Substitutions in a nanobody directed at a bacterial Uma2 family endonuclease

The modelled nanobody covered a surface of the Uma2 family endonuclease where short helices, loops and strands bring hydrophobic and charged side chains together. All structures and binding effects described here were predicted by computer, and none was measured.

Target sequence: MSTAARPLPYMPTFLNEASMAKFSTARYDRIVETGLLTPEDNVELLENYVVLKMSKNPAHDGTALRVRKRLTRALSPGWDIREQGTLALSDSRPEPDFSVVREDPSDYTTRHPTATDTALVIEIANTSIQRDKARIYARAGLVCYWIVNLEDRRIEVHTQPSGPGDSPAYASVQTFAPGDTVPLVLDGATVAAIPAADLLP

Starting nanobody: EVQLQESGGGLVQAGGSLRLSCAASGRTSGIRIMGWFRQAPGKEREFVAEISWSNGNTYYADSVKGRFTISRDNAKNTVYLQMNSLKPEDTAVYYCAALVIGIDVKIYWGQGTQVTVSS

Co-folded model of the target and the binder:
């Protein structure tokens, strides 16, 4: 049941044709803050829809371990790594596998980081839902988005986000296969070059 | 799927009370939140109150705080709305809603029950 202004030209992969749980970000935040939804419910908010987070398996978790190790080695002072931490976007509360965010005096205990707090988001993908998330991140102006594509064994680096609009997208998508090196860019500066084979199982 | 059936609506004078019930049936194991919305003629459906199925935490619209109380009976798969100090502006069709987490996340709606508050 939708009261939205326009229909979508297709059904995003995180939705189905049946009834959909559509929430404003304010309502979603309130429901989480008051404990009506808990971490055990395993949900996130994507384009105002409450959706199940993806299942994890050994390939995902092993890849996450590799990513954590490499980000930790490369991390510059002034940045923090978050795992499964909520981002506060205009229509979404995604919980990406990793985000690299600016240090906050409260360590984000009083607010979620926004796109401007965030230099990099990384999603480890077994499905196409992470490509739908590219639209969400591009709309938010998130400057760099990595998809670690386990199915195709490559890393997709999305940059140059369009910002808000009807068809948000990244203008640049570069792919890296085993044998290539992936630049880790924070605030426009390359801080490390990571062999793709070190991230991909 | 989940079916929701409201009852308890009716006509009441301002200042009076009513108690609404909403019974859930079908595949109810995934119910996480139940609540009430209302819709007056010519207006959009608006939130009234909701309760967590697991821990009983509640939340209320400002317009009903202190007058309405939501409660649950998990054994009967039923949520209740006790409406006290009713005002003519509370007149609406009241809809039960359930947030259900299973293979995906869905909201189910009841058919509604009319509440009319006469001045």

Residues were numbered sequentially along each chain, without an antibody numbering scheme. All substitutions were in the nanobody. Each mutant was built from and compared with the template, the best design up to that point, which changed only where stated.

Mutant 1. Leucine was placed at CDR3 position 107, where isoleucine had rested against target Ala21. The substitution was predicted to be neutral. Leucine kept the contact, as might be expected of a similarly sized hydrophobic residue.

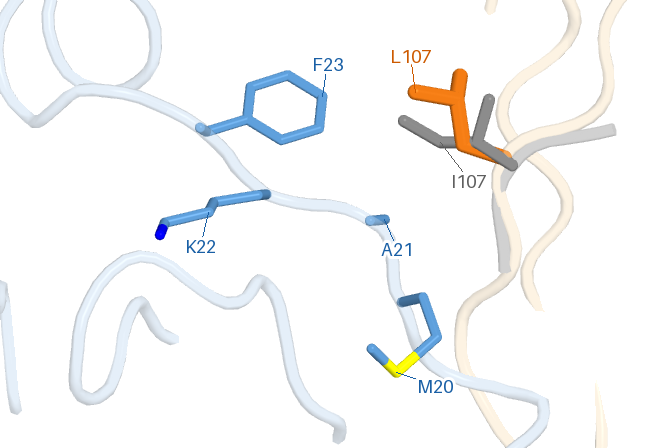
Leucine in place of Ile107 near target Ala21 and Phe23, with the old side chain gray, the new one orange and target residues blue. Here and below, any dashes link polar atoms that lie close in one sampled model; some don't hold up in repeat predictions, and the text doesn't count them.

Mutant 2. This mutant carried arginine in place of Thr58, a CDR2 residue that only grazed target Leu36. Predicted affinity was essentially unchanged. Arginine remained just as peripheral, which probably left room for its length and charge.

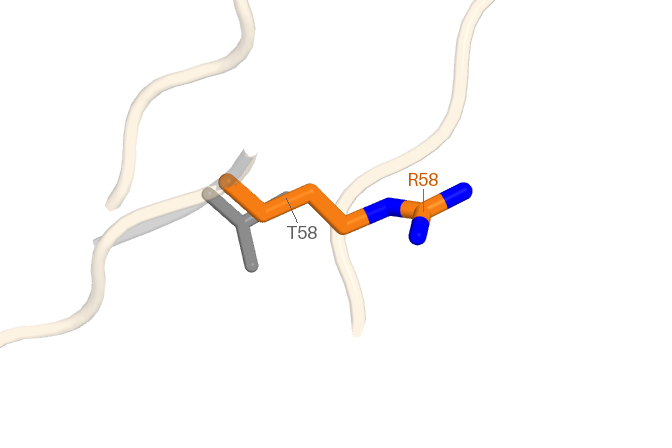
Arginine in place of Thr58, with no target residue near enough to be drawn.

Mutant 3. Glycine replaced Ile33 (CDR1), which lay against target Leu36 and Leu37, and aspartate replaced Asn55 (CDR2), which hydrogen-bonded to the backbone of target Gly35. The pair was predicted to be severely damaging, and no reliable complex emerged. Either the loss of hydrophobic bulk or the loss of an amide hydrogen-bond donor could have been responsible.

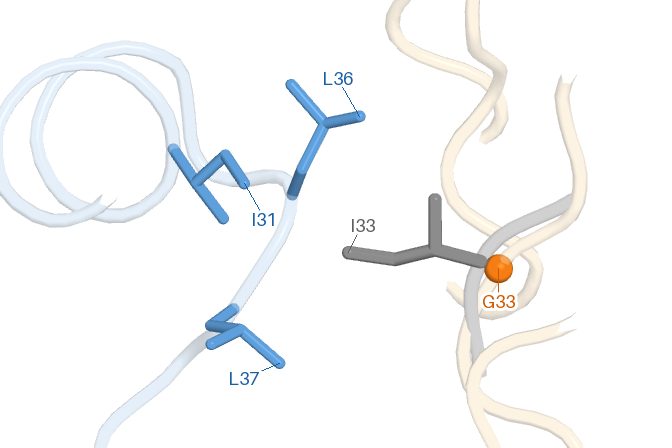
Glycine in place of Ile33, overlaid on the template's pose, with target Ile31, Leu36 and Leu37.

Mutant 4. Valine was introduced in place of Ile51 (CDR2), at the fringe of target Leu36, and threonine in place of Val105 (CDR3), which nestled against target Val50, Val51 and Leu52. The modelled interaction became much weaker. Thr105 still met target Val50 and hydrogen-bonded to its backbone, but lost the other two residues. The pose shifted, adding CDR2 contacts while separating binder Ile101 from target Asp41, among other losses. A hydroxyl may have suited this hydrophobic strand poorly, although it was not tested alone.

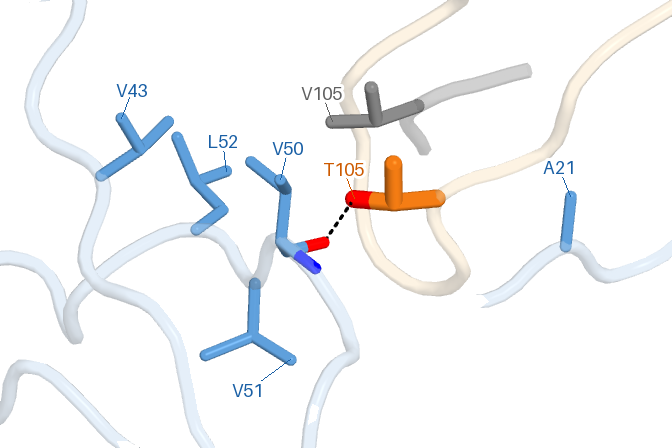
Threonine in place of Val105, with target Ala21, Val43, Val50, Val51 and Leu52.

Mutant 5. This design had leucine in place of Trp53 (CDR2), which had no persistent target contact, and arginine in place of Lys106 (CDR3), which lay along target Ala18 and Ser19. It outperformed the template in silico and replaced it. Arg106 touched and hydrogen-bonded to target Ser19, while Leu53 stayed out of contact. The new bond may have helped, but the comparison could not separate the two substitutions.

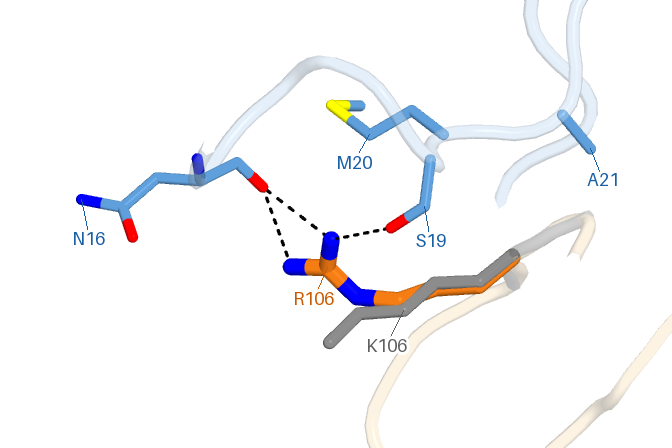
Arginine in place of Lys106 near target Asn16 and Ser19, with the earlier binder overlaid on the mutant's pose.

Mutant 6. Aspartate was put in place of Leu99, the CDR3 residue touching target Phe23. Predicted affinity fell sharply, and the binder could not be positioned with confidence. Burying a carboxylate against an aromatic ring, without a compensating partner, was probably too costly.

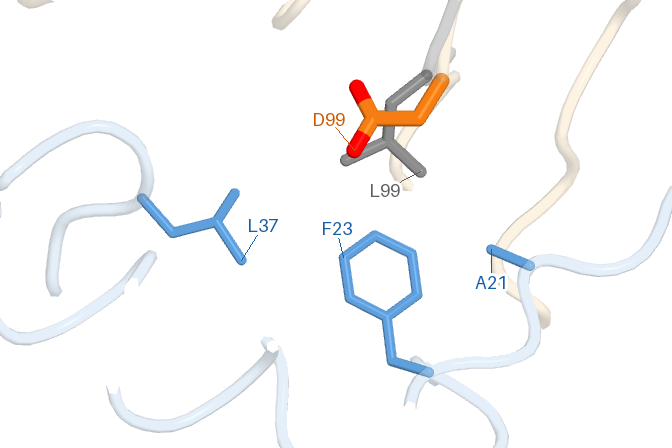
Aspartate in place of Leu99, overlaid on the template's pose, with target Ala21, Phe23 and Leu37.

Mutant 7. Tyrosine took the place of Arg106, the hydrogen-bonding partner of target Ser19. The change was predicted to be deleterious. The ring left Ser19 for target Leu15, suggesting that this hydrophobic contact did not replace what a flexible, basic side chain had provided.

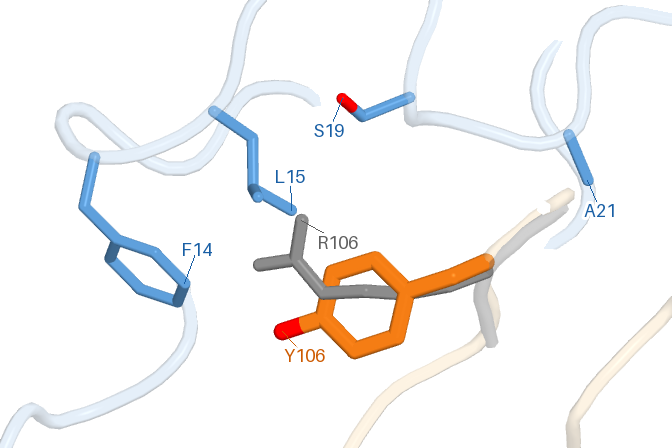
Tyrosine in place of Arg106 near target Leu15 and Ser19, with the template overlaid on the mutant's pose.

Mutant 8. Aspartate was tested in place of Gly102, a CDR3 residue in marginal contact with target Leu52. It was predicted to be tolerated. The contact stayed marginal, so the charge probably remained in solvent.

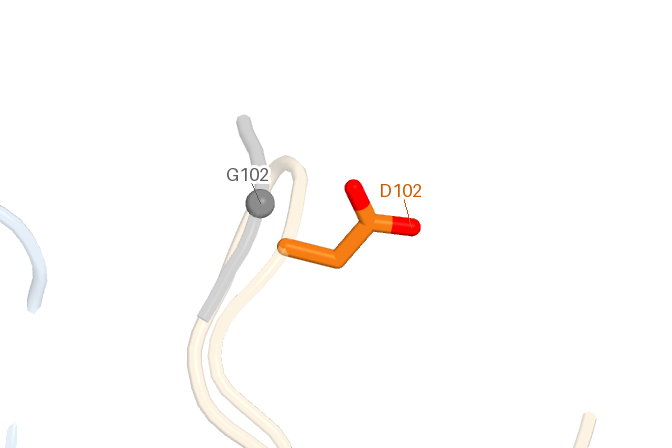
Aspartate in place of Gly102, with no target residue within drawing range.

Mutant 9. Methionine in place of Leu99, the neighbour of target Phe23, was combined with histidine in place of Arg106, which bonded to target Ser19. This mutant underperformed in silico. The pose moved, and although Met99 retained Phe23, His106 merely brushed target Met20. Losing Ser19 was a plausible cause, as with tyrosine, but methionine could also have contributed.

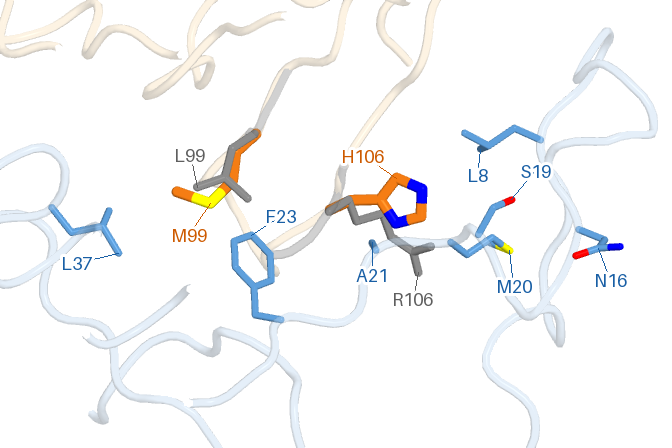
Histidine in place of Arg106 and methionine in place of Leu99, with target residues including Ser19, Met20 and Phe23.

Mutant 10. Asparagine replaced Asp104 (CDR3), which scarcely reached target Leu52, and serine replaced Ile107, which in this template touched target Ala21 and formed a main-chain hydrogen bond with target Ser19. Predicted affinity dropped steeply, and no dependable binding mode was found. A disturbed CDR3 conformation was possible, but the contacts did not identify a cause.

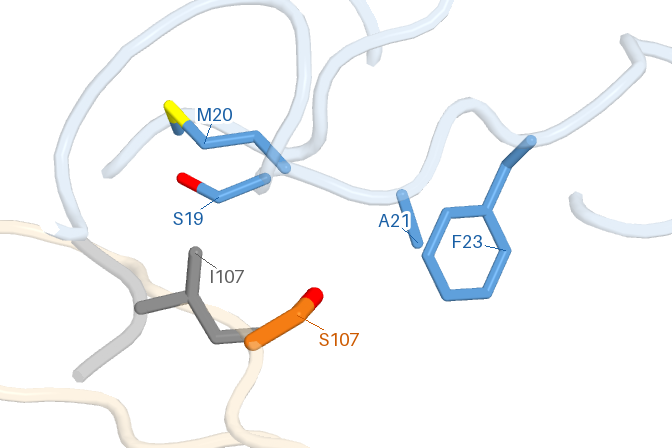
Serine in place of Ile107, with target Ser19, Met20, Ala21 and Phe23.

Mutant 11. Tyrosine was placed at position 99, where leucine met target Phe23, and serine in place of Tyr108 (CDR3), which had no lasting target contact. The modelled interaction weakened greatly. Tyr99 kept Phe23, reached target Ala21 and hydrogen-bonded to target Arg27, while Ser108 remained unengaged. Target Leu36 lost contact with binder Glu50 and gained it with binder Tyr59. The added contacts brought no net benefit, perhaps because the larger ring crowded the site or because Tyr108 had supported the loop.

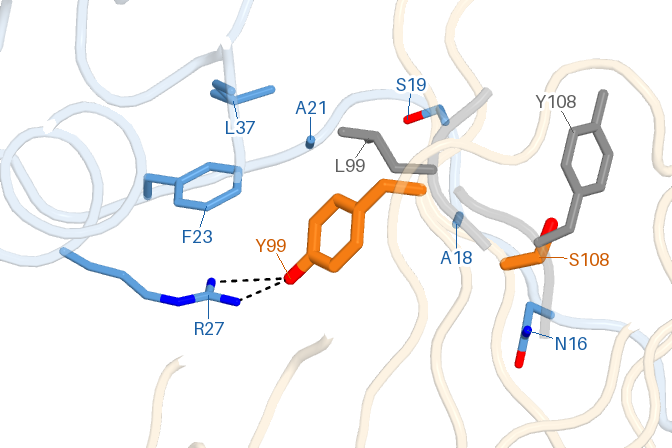
Tyrosine in place of Leu99 and serine in place of Tyr108, with target residues including Ala21, Phe23 and Arg27.

Mutant 12. Leucine in place of Ile51 was paired with threonine in place of Gly102; the original residues skimmed target Leu36 and Leu52, respectively. The pair was predicted to be neutral. Both contacts remained faint, consistent with positions outside the core of the interface.

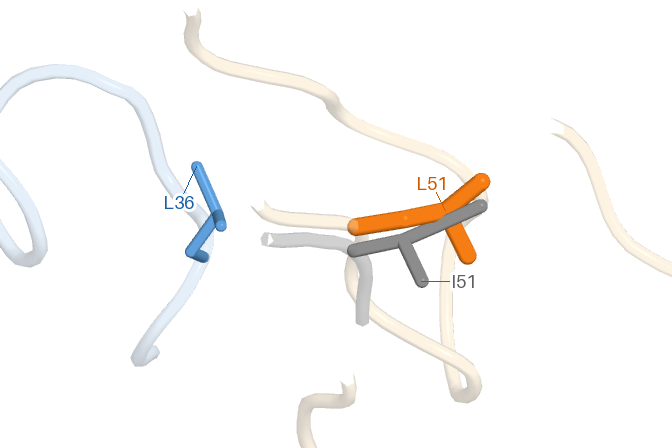
Leucine in place of Ile51, with target Leu36.

Mutant 13. Leucine in place of Ile51 was next combined with aspartate in place of Thr58, both on the margin of target Leu36. Predicted affinity held roughly steady, and neither residue engaged further. Position 58 had thus accepted either charge, probably because its side chain faced away from the target.

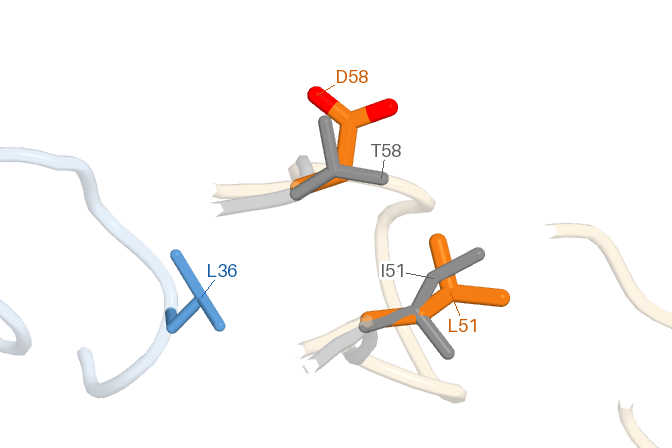
Leucine in place of Ile51 and aspartate in place of Thr58, with target Leu36.

Mutant 14. Lysine was restored in place of Arg106, which hydrogen-bonded to target Ser19. The reversion was predicted to be tolerated. Lysine again lay along target Ala18 and Ser19, without the bond. Either long, basic residue therefore appeared adequate, and the gain in mutant 5 could not be assigned to arginine alone. Leu53 may have contributed in a way the contacts did not explain.

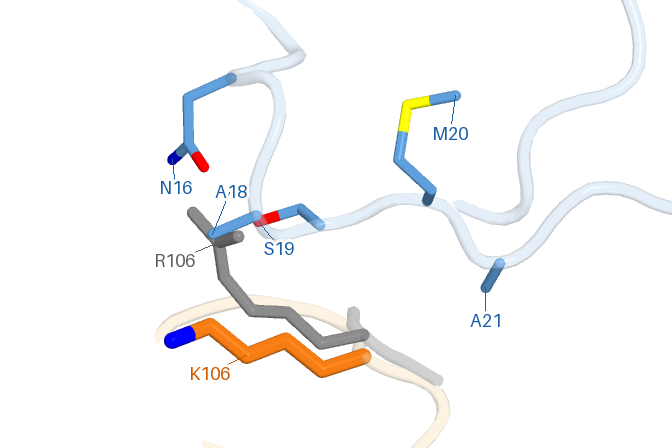
Lysine in place of Arg106, with target residues including Asn16, Ala18 and Ser19.

Mutant 15. This mutant had tyrosine in place of Arg32 (CDR1), which formed a salt bridge with target Asp41, and histidine in place of Asn55, which bonded to the backbone of target Gly35. The combination was predicted to be strongly deleterious and gave no trustworthy pose. Tyrosine could not supply the positive charge, and histidine may have fitted the backbone poorly; their effects were not separated.

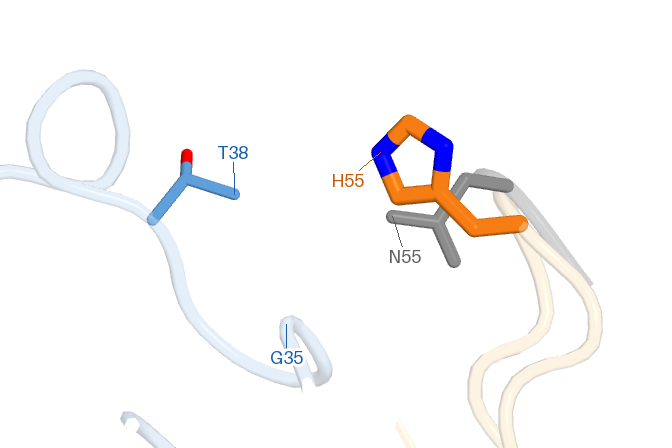
Histidine in place of Asn55, with target Gly35 and Thr38.

Mutant 16. Arginine was introduced in place of Ser54 (CDR2), which had no stable target contact, together with serine in place of Ile107, beside target Ser19 and Ala21. Predicted affinity rose, and this mutant became the template. Arg54 formed salt bridges with target Glu40 and Asp41 and a hydrogen bond to target Thr38. Ser107 preserved the contacts of isoleucine, while binder Glu50 parted from target Leu36. Charge complementarity was the likeliest source of the gain, though it was not isolated. The presence of Ser107 here also pointed to Asn104, or its pairing with serine, as the difficulty in mutant 10.

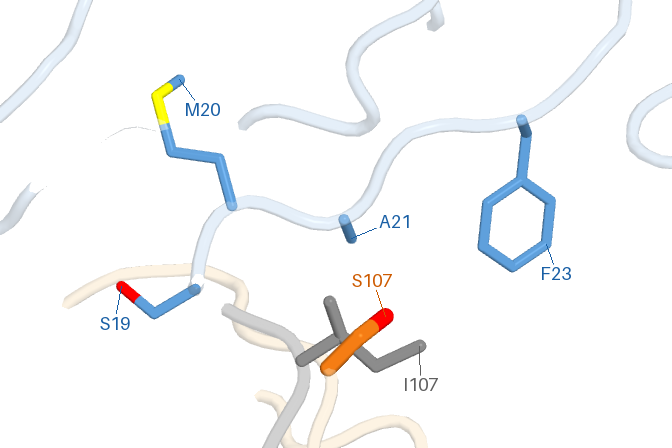
Serine in place of Ile107, with target Ser19, Met20, Ala21 and Phe23.

Mutant 17. Serine was put in place of Tyr59 (CDR2), which in this template hydrogen-bonded to target Arg30 and lay against both it and target Thr34. The substitution was predicted to be beneficial and was carried forward. Ser59 kept only Thr34, but binder Asn57 gained contact and a hydrogen bond with the backbone of target Gly35, and binder Tyr108 reached target Ser19. Removing the ring may have let the neighbouring residues settle more closely.

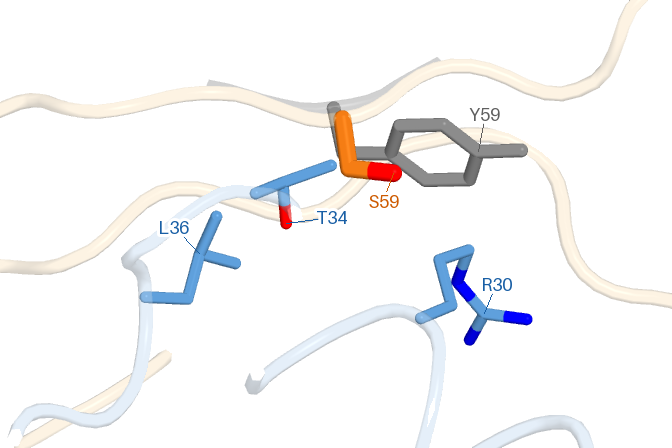
Serine in place of Tyr59, with target Arg30, Thr34 and Leu36.

Mutant 18. Arginine replaced Ser52 (CDR2), which abutted target Leu36, and methionine replaced Val105, which sat among target Ala21, Val50, Val51 and Leu52 and shared a main-chain hydrogen bond with Ala21. The mutant underperformed by a wide margin in silico, yielding no credible complex. Either longer side chain could have overfilled a closely fitted site.

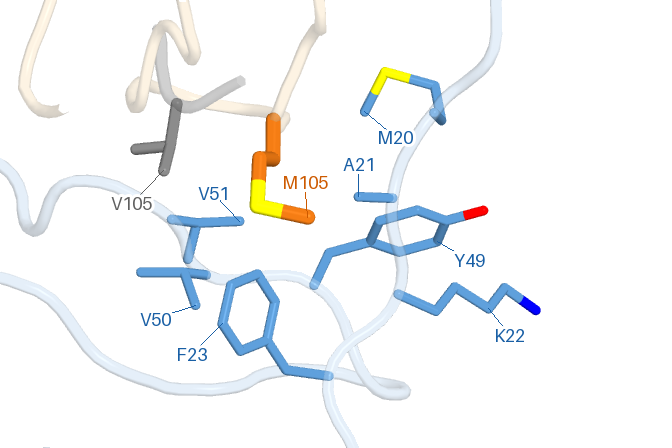
Methionine in place of Val105, with target residues including Ala21, Phe23, Val50 and Val51.

The best design overall was mutant 17, which carried Leu53, Arg54, Ser59, Arg106 and Ser107. Its interface was modelled with confidence, and its predicted affinity was far above that of the starting nanobody.

Final nanobody: EVQLQESGGGLVQAGGSLRLSCAASGRTSGIRIMGWFRQAPGKEREFVAEISLRNGNTSYADSVKGRFTISRDNAKNTVYLQMNSLKPEDTAVYYCAALVIGIDVRSYWGQGTQVTVSS

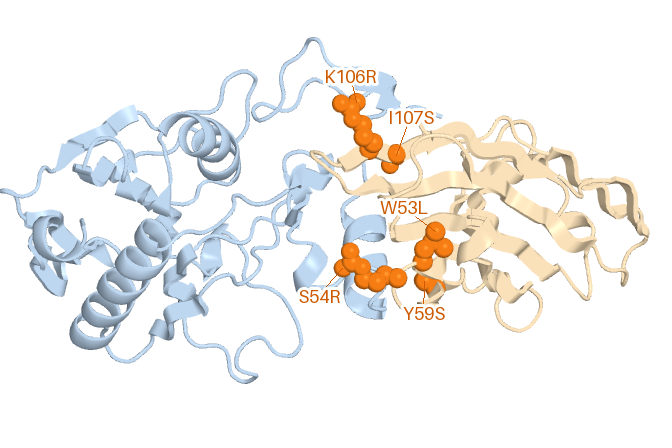
The final complex, with the target pale blue, the binder pale orange and side chains differing from the start shown as orange spheres.

For this target, the predictions favored complementary charges around a closely fitted hydrophobic centre. Binder Arg32 and Arg54 met the acidic patch at target Glu40 and Asp41, and binder Glu50 paired with target Arg27 and Arg30, which framework Phe37 and Phe47 also touched. Aliphatic residues covered the hydrophobic surface: binder Ile33 on target Ile31, Leu36 and Leu37, binder Leu99 on target Phe23, and binder Val105 on the target strand from Val50 to Leu52. Binder Asn55 and Asn57 bonded to the backbone of target Gly35, while the CDR3 main chain paired with target Ser19 and Ala21.

The models preferred serine to tyrosine at binder position 59 and a long, basic residue at 106, and they allowed variation at 58, 102 and 107. The clearest things to avoid were aspartate at 99 and tyrosine at 106. Changes at 32, 33, 52, 55, 104 and 105 occurred only in double mutants with much weaker predicted binding, so the predictions favored leaving these residues intact without establishing the need for each one.